Q: A histidine on the first helix of the target lies right against the binder. The target is a DUF2023 family protein from Deferribacterales, possibly one domain of it, and the binder is a 63-residue minibinder.

Target: MQVFSHHLYEYKKGLRSLILHTAKAELKPLFEKKLARNEISYFIQDIDDTRLNIFFGDEICVNVVRQFGVSLDKLTDEQDFILGVMLGYDRILQCKRYLSRKTAAKKCGRIAV

Starting binder: MTQKEKLEKLTERIKQVLKDNGGKMSDKDLHNILFDMRQDLIIKNYSEAQAILTDLIEEAEAQ

Folding the sequences together gives this model.
Amino acid sequence: MQVFSHHLYEYKKGLRSLILHTAKAELKPLFEKKLARNEISYFIQDIDDTRLNIFFGDEICVNVVRQFGVSLDKLTDEQDFILGVMLGYDRILQCKRYLSRKTAAKKCGRIAV
Amino acid sequence: MTQKEKLEKLTERIKQVLKDNGGKMSDKDLHNILFDMRQDLIIKNYSEAQAILTDLIEEAEAQ
């Protein structure tokens, strides 16, 4: 609960617009109750029988994640980039990560190399 | 560093922070660890790193 409480605190302070919290599946009713009581939008995605991901925060950000419709291991490089930007402060690092993944996935297409 | 190697280093860092603080995680250390996780890891591995973090904190609290 310490990590969830930290995440909730950061969101309520306005430090982040979207949080990803990874937790035990058995705690799902507890997290839903806490988020509903705070009137916070959320979207839950099961990872497996024992774990889940909770996306919570600004309703607009939550809706973007909901539209992806896939598990984290199946995100496209574009979806991973969008999500990384919404979750994190450092947009330059997210851009660098995206470009690195596209280069590795495609093999650089520059012929002048 | 590979994503796997980054996860291993973060795991060792979490263990060391807990050890240095008597089995507890300060708010400052928690903030810094989560911040670095977001910078270093693709989203699926960030999720895995959070699971590791939570498990290690719970283990330390149970000691």

How do they meet?

A: That histidine is target H6, which faces binder helix 2, while helix 3 runs past the target strand carrying T22. The structures are computed, and every effect on binding is calculated rather than measured. All mutations are in the binder, and each mutant is compared with the parent, the best design so far.

Q: In helix 2, D27 grazes target Q2 and H6; in helix 3, K44 rests on target L72 and D73. Does D27K/K44R leave binding unchanged?

A: No, predicted binding drops sharply. No reliable pose emerges, so contacts cannot show which mutation is responsible.

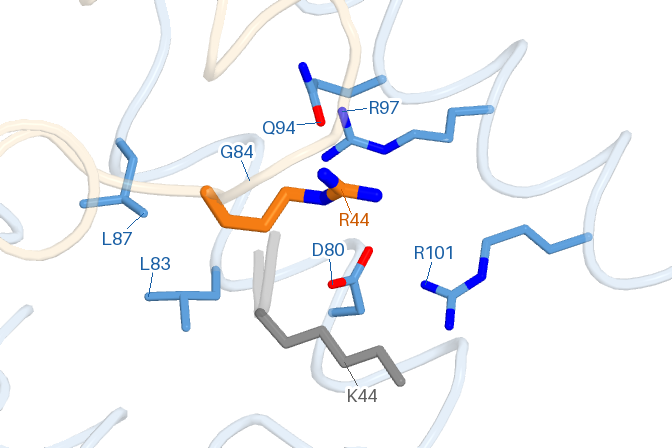
K44R overlaid on the parent's pose near target D80, L83 and R97, with the old side chain gray, the new one orange and target residues blue. Each close-up shows one of several predicted models, with close polar atoms joined by dashes; only those that persist from model to model count as bonds in the text.

Q: Q50, in helix 3, hydrogen-bonds to the backbone of target L20 and T22. True or false: Q50F would cost some binding.

A: True, the predicted loss is large, and the pose becomes uncertain. Phenylalanine cannot make those bonds and may be too bulky beside the strand.

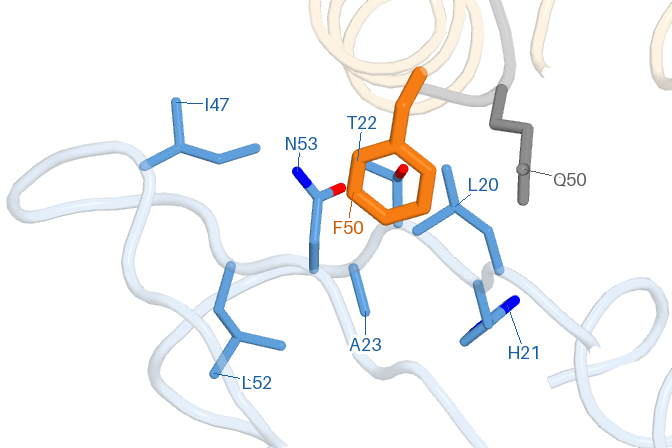
Q50F overlaid on the parent's pose, with target L20, H21 and T22.

Q: D27S/L53A changes the peripheral D27 and helix 3's L53, which leans on target V3. How is the favourability of binding affected?

A: It falls steeply in the model. S27 only brushes target H6, A53 has no stable contact, and binder S47 loses its backbone bond to target T22. Lost hydrophobic cover of V3 is a plausible cause, though neither mutation is isolated.

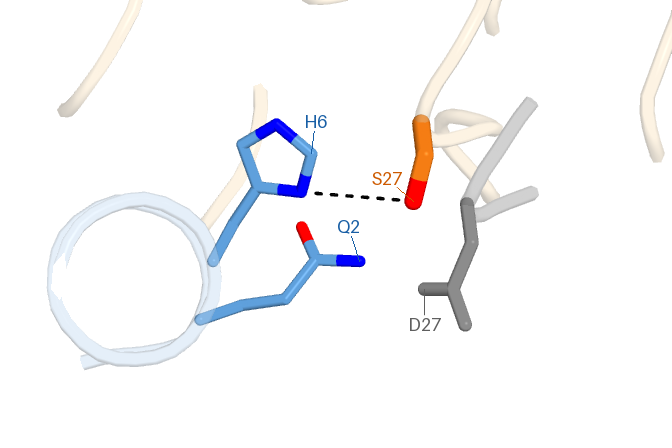
D27S beside target Q2 and H6.

Q: L34, in helix 2, lies against target H6, and Q50 bonds to the target strand. Is binding preserved in L34Y/Q50L?

A: No, it is predicted to be greatly reduced, with no dependable pose. Leucine, like phenylalanine, lacks an amide for the strand, although the larger tyrosine could also hurt.

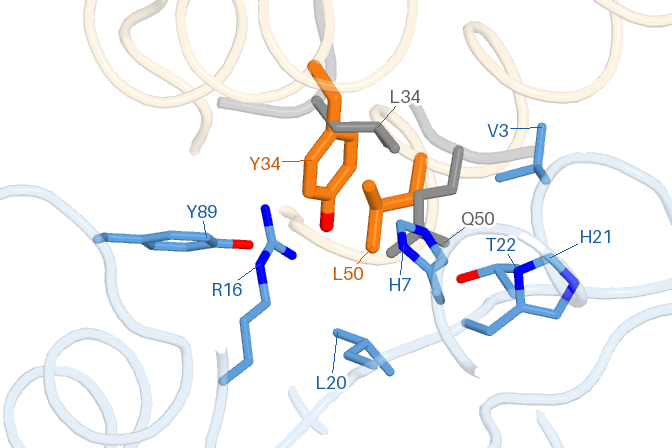
L34Y/Q50L with target V3, H7, L20 and T22.

Q: In helix 3, I43 touches target L72, D80 and L83, with a backbone bond to D80, and A51 touches target R51. Should I prioritize I43P/A51G?

A: Yes, predicted binding rises, and this becomes the parent. P43 sits against target D80, L83 and Y89, while G51 hardly reaches the target. Proline often suits the start of a helix and may settle this one, but the credit belongs to the pair.

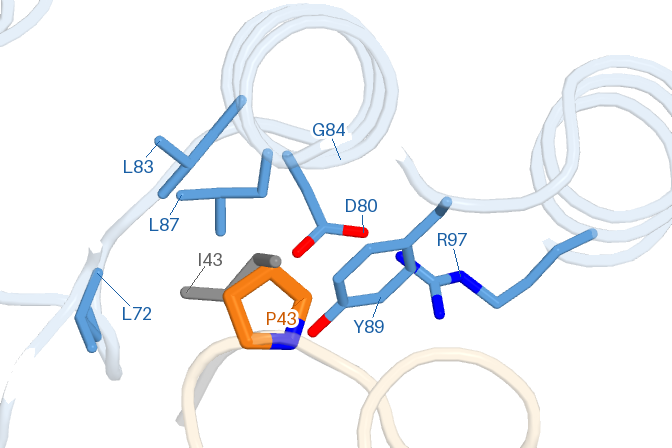
I43P among target L72, D80, L83 and Y89.

Q: R38, in helix 2, lies against target Y89 and the similarly charged R16; D55, in helix 3, forms a salt bridge with target R51. What's R38H/D55N likely to do to binding?

A: Likely diminish it, by the prediction. H38 bonds to the backbone of target L87 and G88, but neutral N55 gives up the salt bridge, which may outweigh any relief of repulsion.

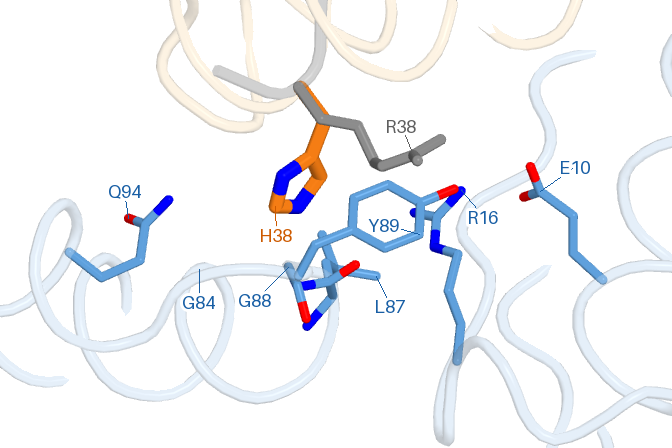
R38H with target R16, L87, G88 and Y89.

Q: Helix 2's L30 covers target Q2, V3 and H6, and L53 also meets V3. Does L30M/L53R leave binding unchanged?

A: No, modelled binding falls a long way, and the placement is unreliable. A charge beside the hydrophobic target V3 is one suspect, but methionine is not cleared.

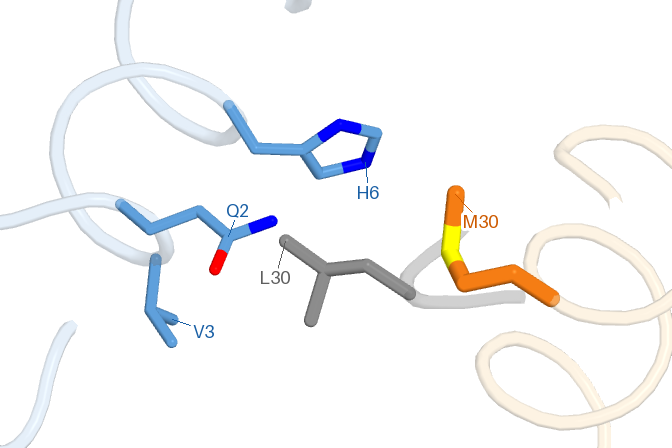
L30M overlaid on the parent's pose, with target Q2, V3 and H6.

Q: L30Y/I42V alters that same L30 and the loop residue I42, which rests on target R97. True or false: this would cost some binding.

A: True, predicted binding is lost. The pose shifts: Y30 meets target V3 and bonds to H7, V42 makes little contact, and binder M25 loses its backbone bond to target Q2. New bonds, including a salt bridge from binder R38 to target D80, apparently fail to compensate.

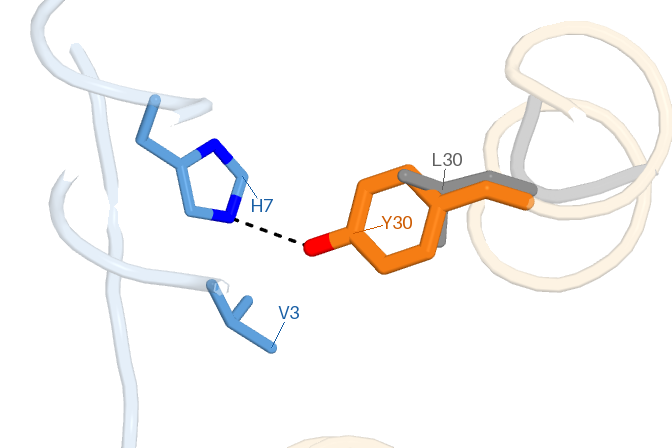
L30Y beside target V3 and H7, with the parent overlaid on the new pose.

Q: K44 rests on target L72 and D73, and I57, late in helix 3, skims target Q2 and V3. How does K44L/I57P affect the favourability of binding?

A: It is computed to go far down, with no trustworthy pose. Proline within a helix probably disrupts it, and removing the positive charge near target D73 may add to the damage.

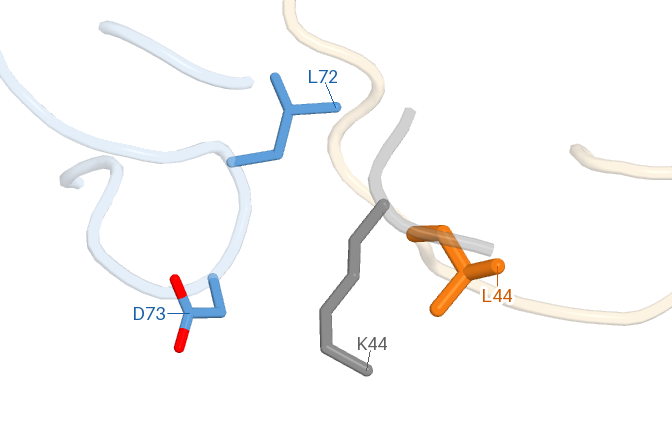
K44L overlaid on the parent's pose, with target L72 and D73.

Q: Q50 bonds to the target strand and lies against its H21 and T22, while I57 has only glancing contacts. Is binding preserved in Q50N/I57L?

A: Preserved and improved in the prediction, so both mutations join the parent. N50 keeps the backbone bonds and adds hydrogen bonds to target H7 and H21; L57 remains marginal. The shorter amide seems to fit this polar spot better, though its effect is not isolated.

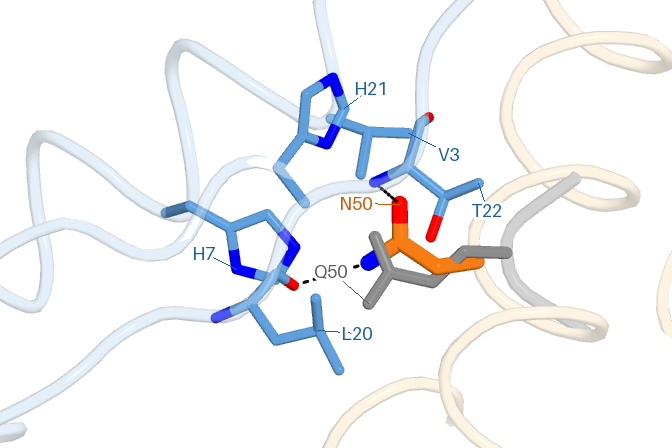
Q50N with target H7, L20, H21 and T22.

Q: K44 still sits against target L72 and D73. Should I prioritize K44E?

A: No, deprioritize it; predicted binding falls heavily. E44 loses target L72 and puts a negative charge next to D73, so repulsion is the likely reason.

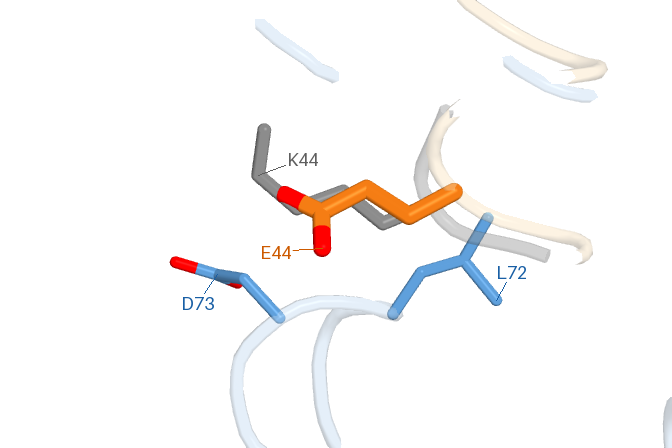
K44E beside target L72 and D73.

Q: H31, in helix 2, bonds to target E10, and N50 to target H7, H21 and the strand backbone. What's H31T/N50H likely to do?

A: It is expected to weaken binding. T31 loses the bond to target E10; H50 keeps those to target H7 and T22 but not H21 or L20. A ring may serve the strand less well than an amide, though either mutation could matter.

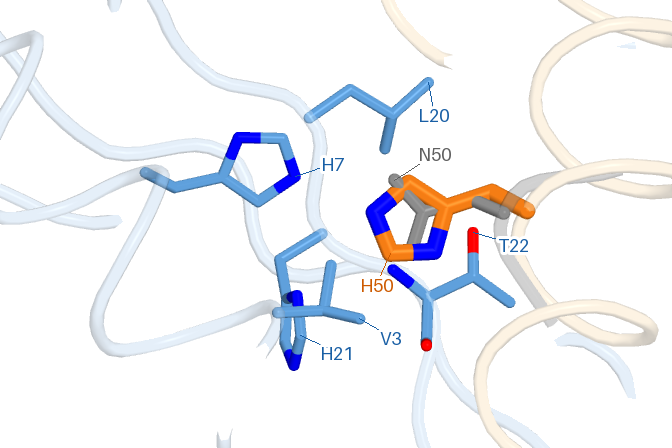
N50H with target H7, H21 and T22.

Q: H31 has that bond to target E10, and D55 pairs with target R51. Does H31F/D55E leave binding unchanged?

A: No, computed binding goes far down. F31 lies on target H6 without bonding to E10, and E55 finds no lasting partner. Keeping the charge does not keep the salt bridge here, perhaps because length matters too.

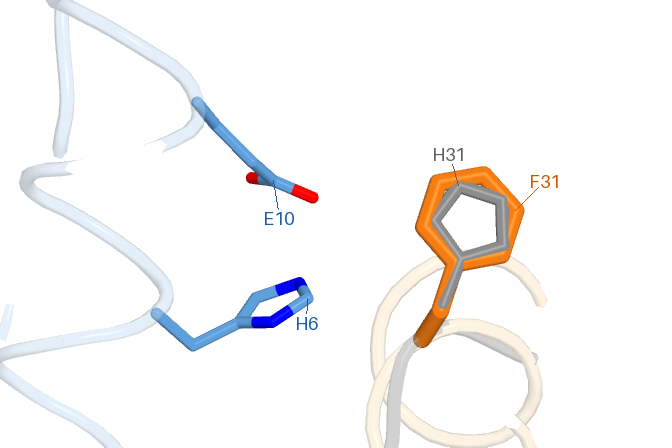
H31F beside target H6 and E10.

Q: I42, in the loop before helix 3, leans on target R97. True or false: I42G would cost some binding.

A: False; it gains predicted binding and becomes the parent. G42 itself touches little, but binder R38 gains a backbone-to-backbone bond with target D90, and binder Q39 settles against D90 too. Glycine may let the loop adjust, evidently offsetting losses such as the bond from binder H31 to target E10.

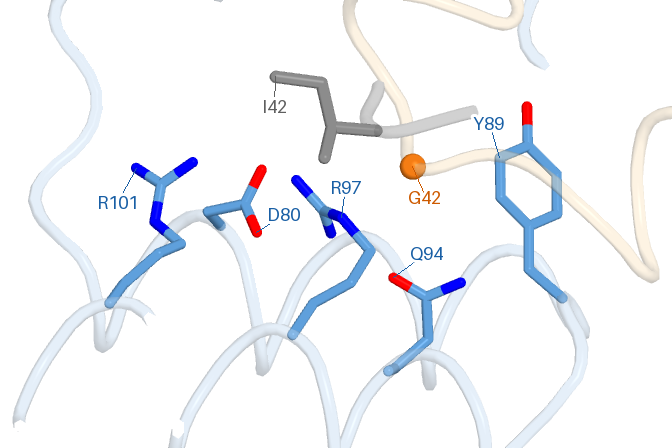
I42G with target Y89, Q94 and R97.

Q: Y46, in helix 3, now bonds to target H7 and lies against H7 and Y89. How does Y46I affect the favourability of binding?

A: It drops greatly in the model. I46 only skims target L20 and Y89, and binder R38, L41 and N50 each lose a hydrogen bond. Tyrosine's reach and hydroxyl probably help seat the surrounding interface.

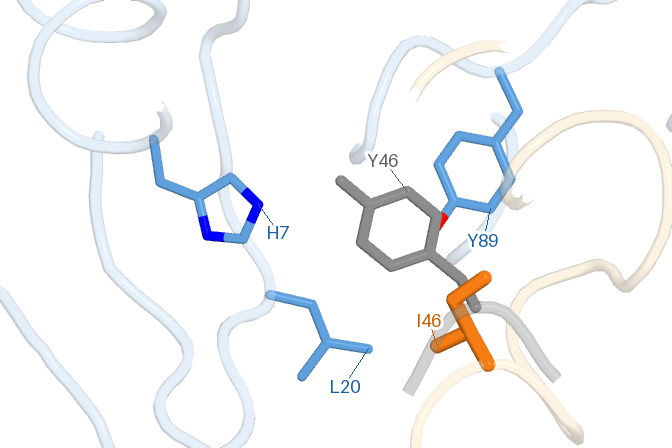
Y46I with target H7, L20 and Y89.

Q: L34 contacts target H6, and L53 target V3. Is binding preserved in L34P/L53E?

A: No, it is predicted to be much reduced, with no credible pose. Proline could break helix 2, and glutamate is a poor partner for valine; their effects cannot be separated.

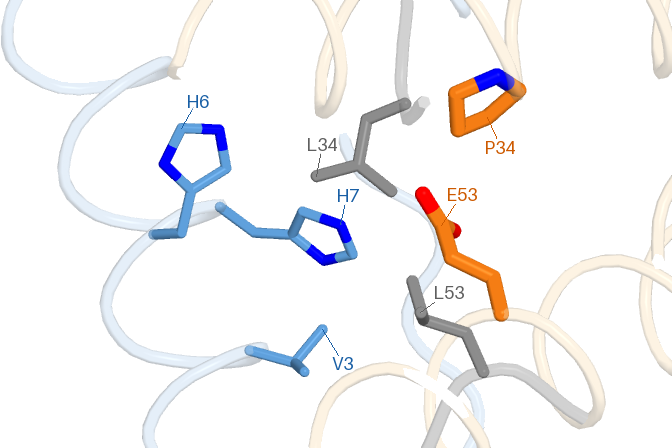
L34P/L53E with target V3, H6 and H7.

Q: R38 now forms a salt bridge with target E10, besides its contacts with target R16, Y89 and D90. Should I prioritize R38K?

A: No particular reason; predicted binding is about the same, and the parent stays. K38 reproduces those contacts, suggesting that either long, positive side chain will do.

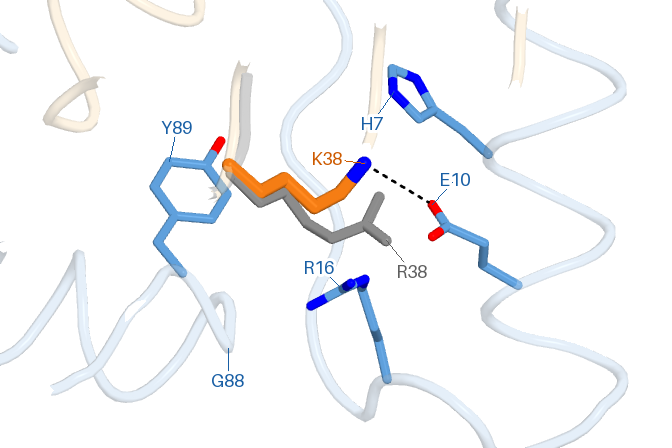
R38K with target E10, R16 and Y89.

Q: D40, ending helix 2, grazes target L93, and the backbone of loop residue L41 bonds to target Q94. What's D40E/L41V likely to do?

A: Diminish binding greatly, the model says. Both positions keep their contacts, so those do not explain it. Binder R38 and Q39 lose target D90, and binder N50 its bond to target H21, possibly because the turn is reshaped.

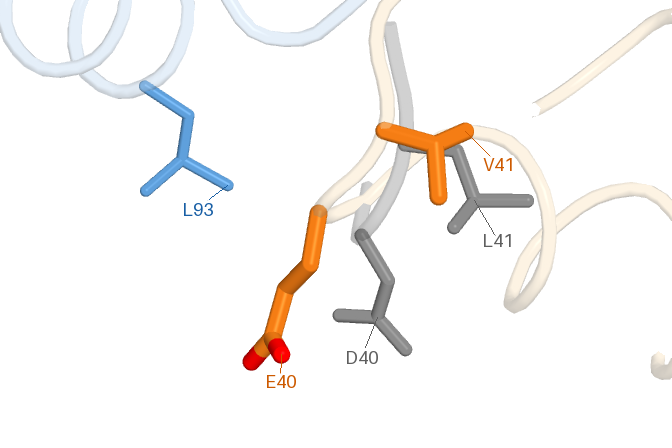
D40E/L41V beside target L93.

Q: Q3, in binder helix 1, scarcely reaches target R97, while P43 nestles against target L83, G84, L87 and Y89. Does Q3W/P43K leave binding unchanged?

A: No, predicted binding falls sharply. W3 has no stable contact. K43 bonds to target Q94 and forms a salt bridge with D80, but approaches the positive R97, and binder R38 loses target E10 and D90. The compact proline probably fits better, though tryptophan may contribute to the loss.

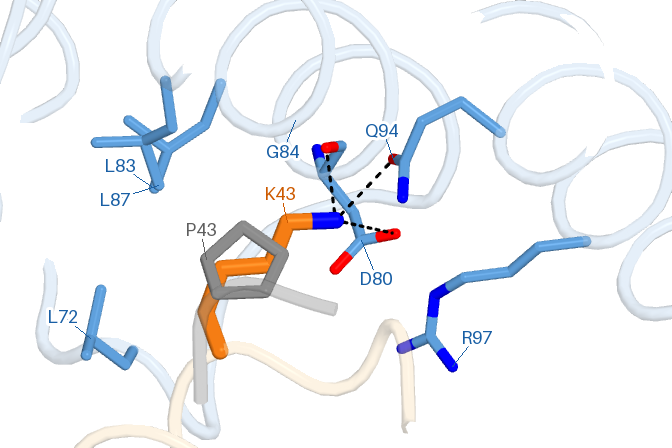
P43K with target D80, L83, Q94 and R97.

Q: Which design is best overall?

A: The one carrying I42G/I43P/Q50N/A51G/I57L, predicted to bind far better than the start, with a confidently modelled interface.

Its sequence: MTQKEKLEKLTERIKQVLKDNGGKMSDKDLHNILFDMRQDLGPKNYSEANGILTDLLEEAEAQ

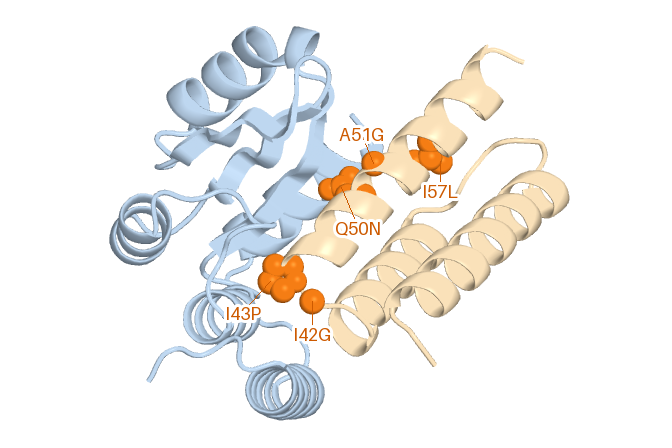
The final complex, with the target pale blue, the binder pale orange and side chains that differ from the start as orange spheres.

Q: So what does this target want from a binder?

A: Along helix 3, the predictions favor a short amide at 50 and serine at 47 bonding to the strand around target T22, though S47 is never varied. They favor tyrosine at 46 between target H7 and Y89, and glycine at 42 leading into a proline at 43 that meets target L83 and L87. Binder leucines 30, 34 and 53 cover target V3 and H6.

The favored charges complement the target's: lysine at 44 by D73, arginine or lysine at 38 by E10, aspartate at 55 by R51, and the unvaried glutamate at 58 by K24.

The clearest things to avoid are an acid at 44, phenylalanine at 50 and isoleucine at 46. Paired mutations also argue, less directly, against prolines inside the helices, a small or charged residue at 53, and even conservative changes at 40, 41 or 55.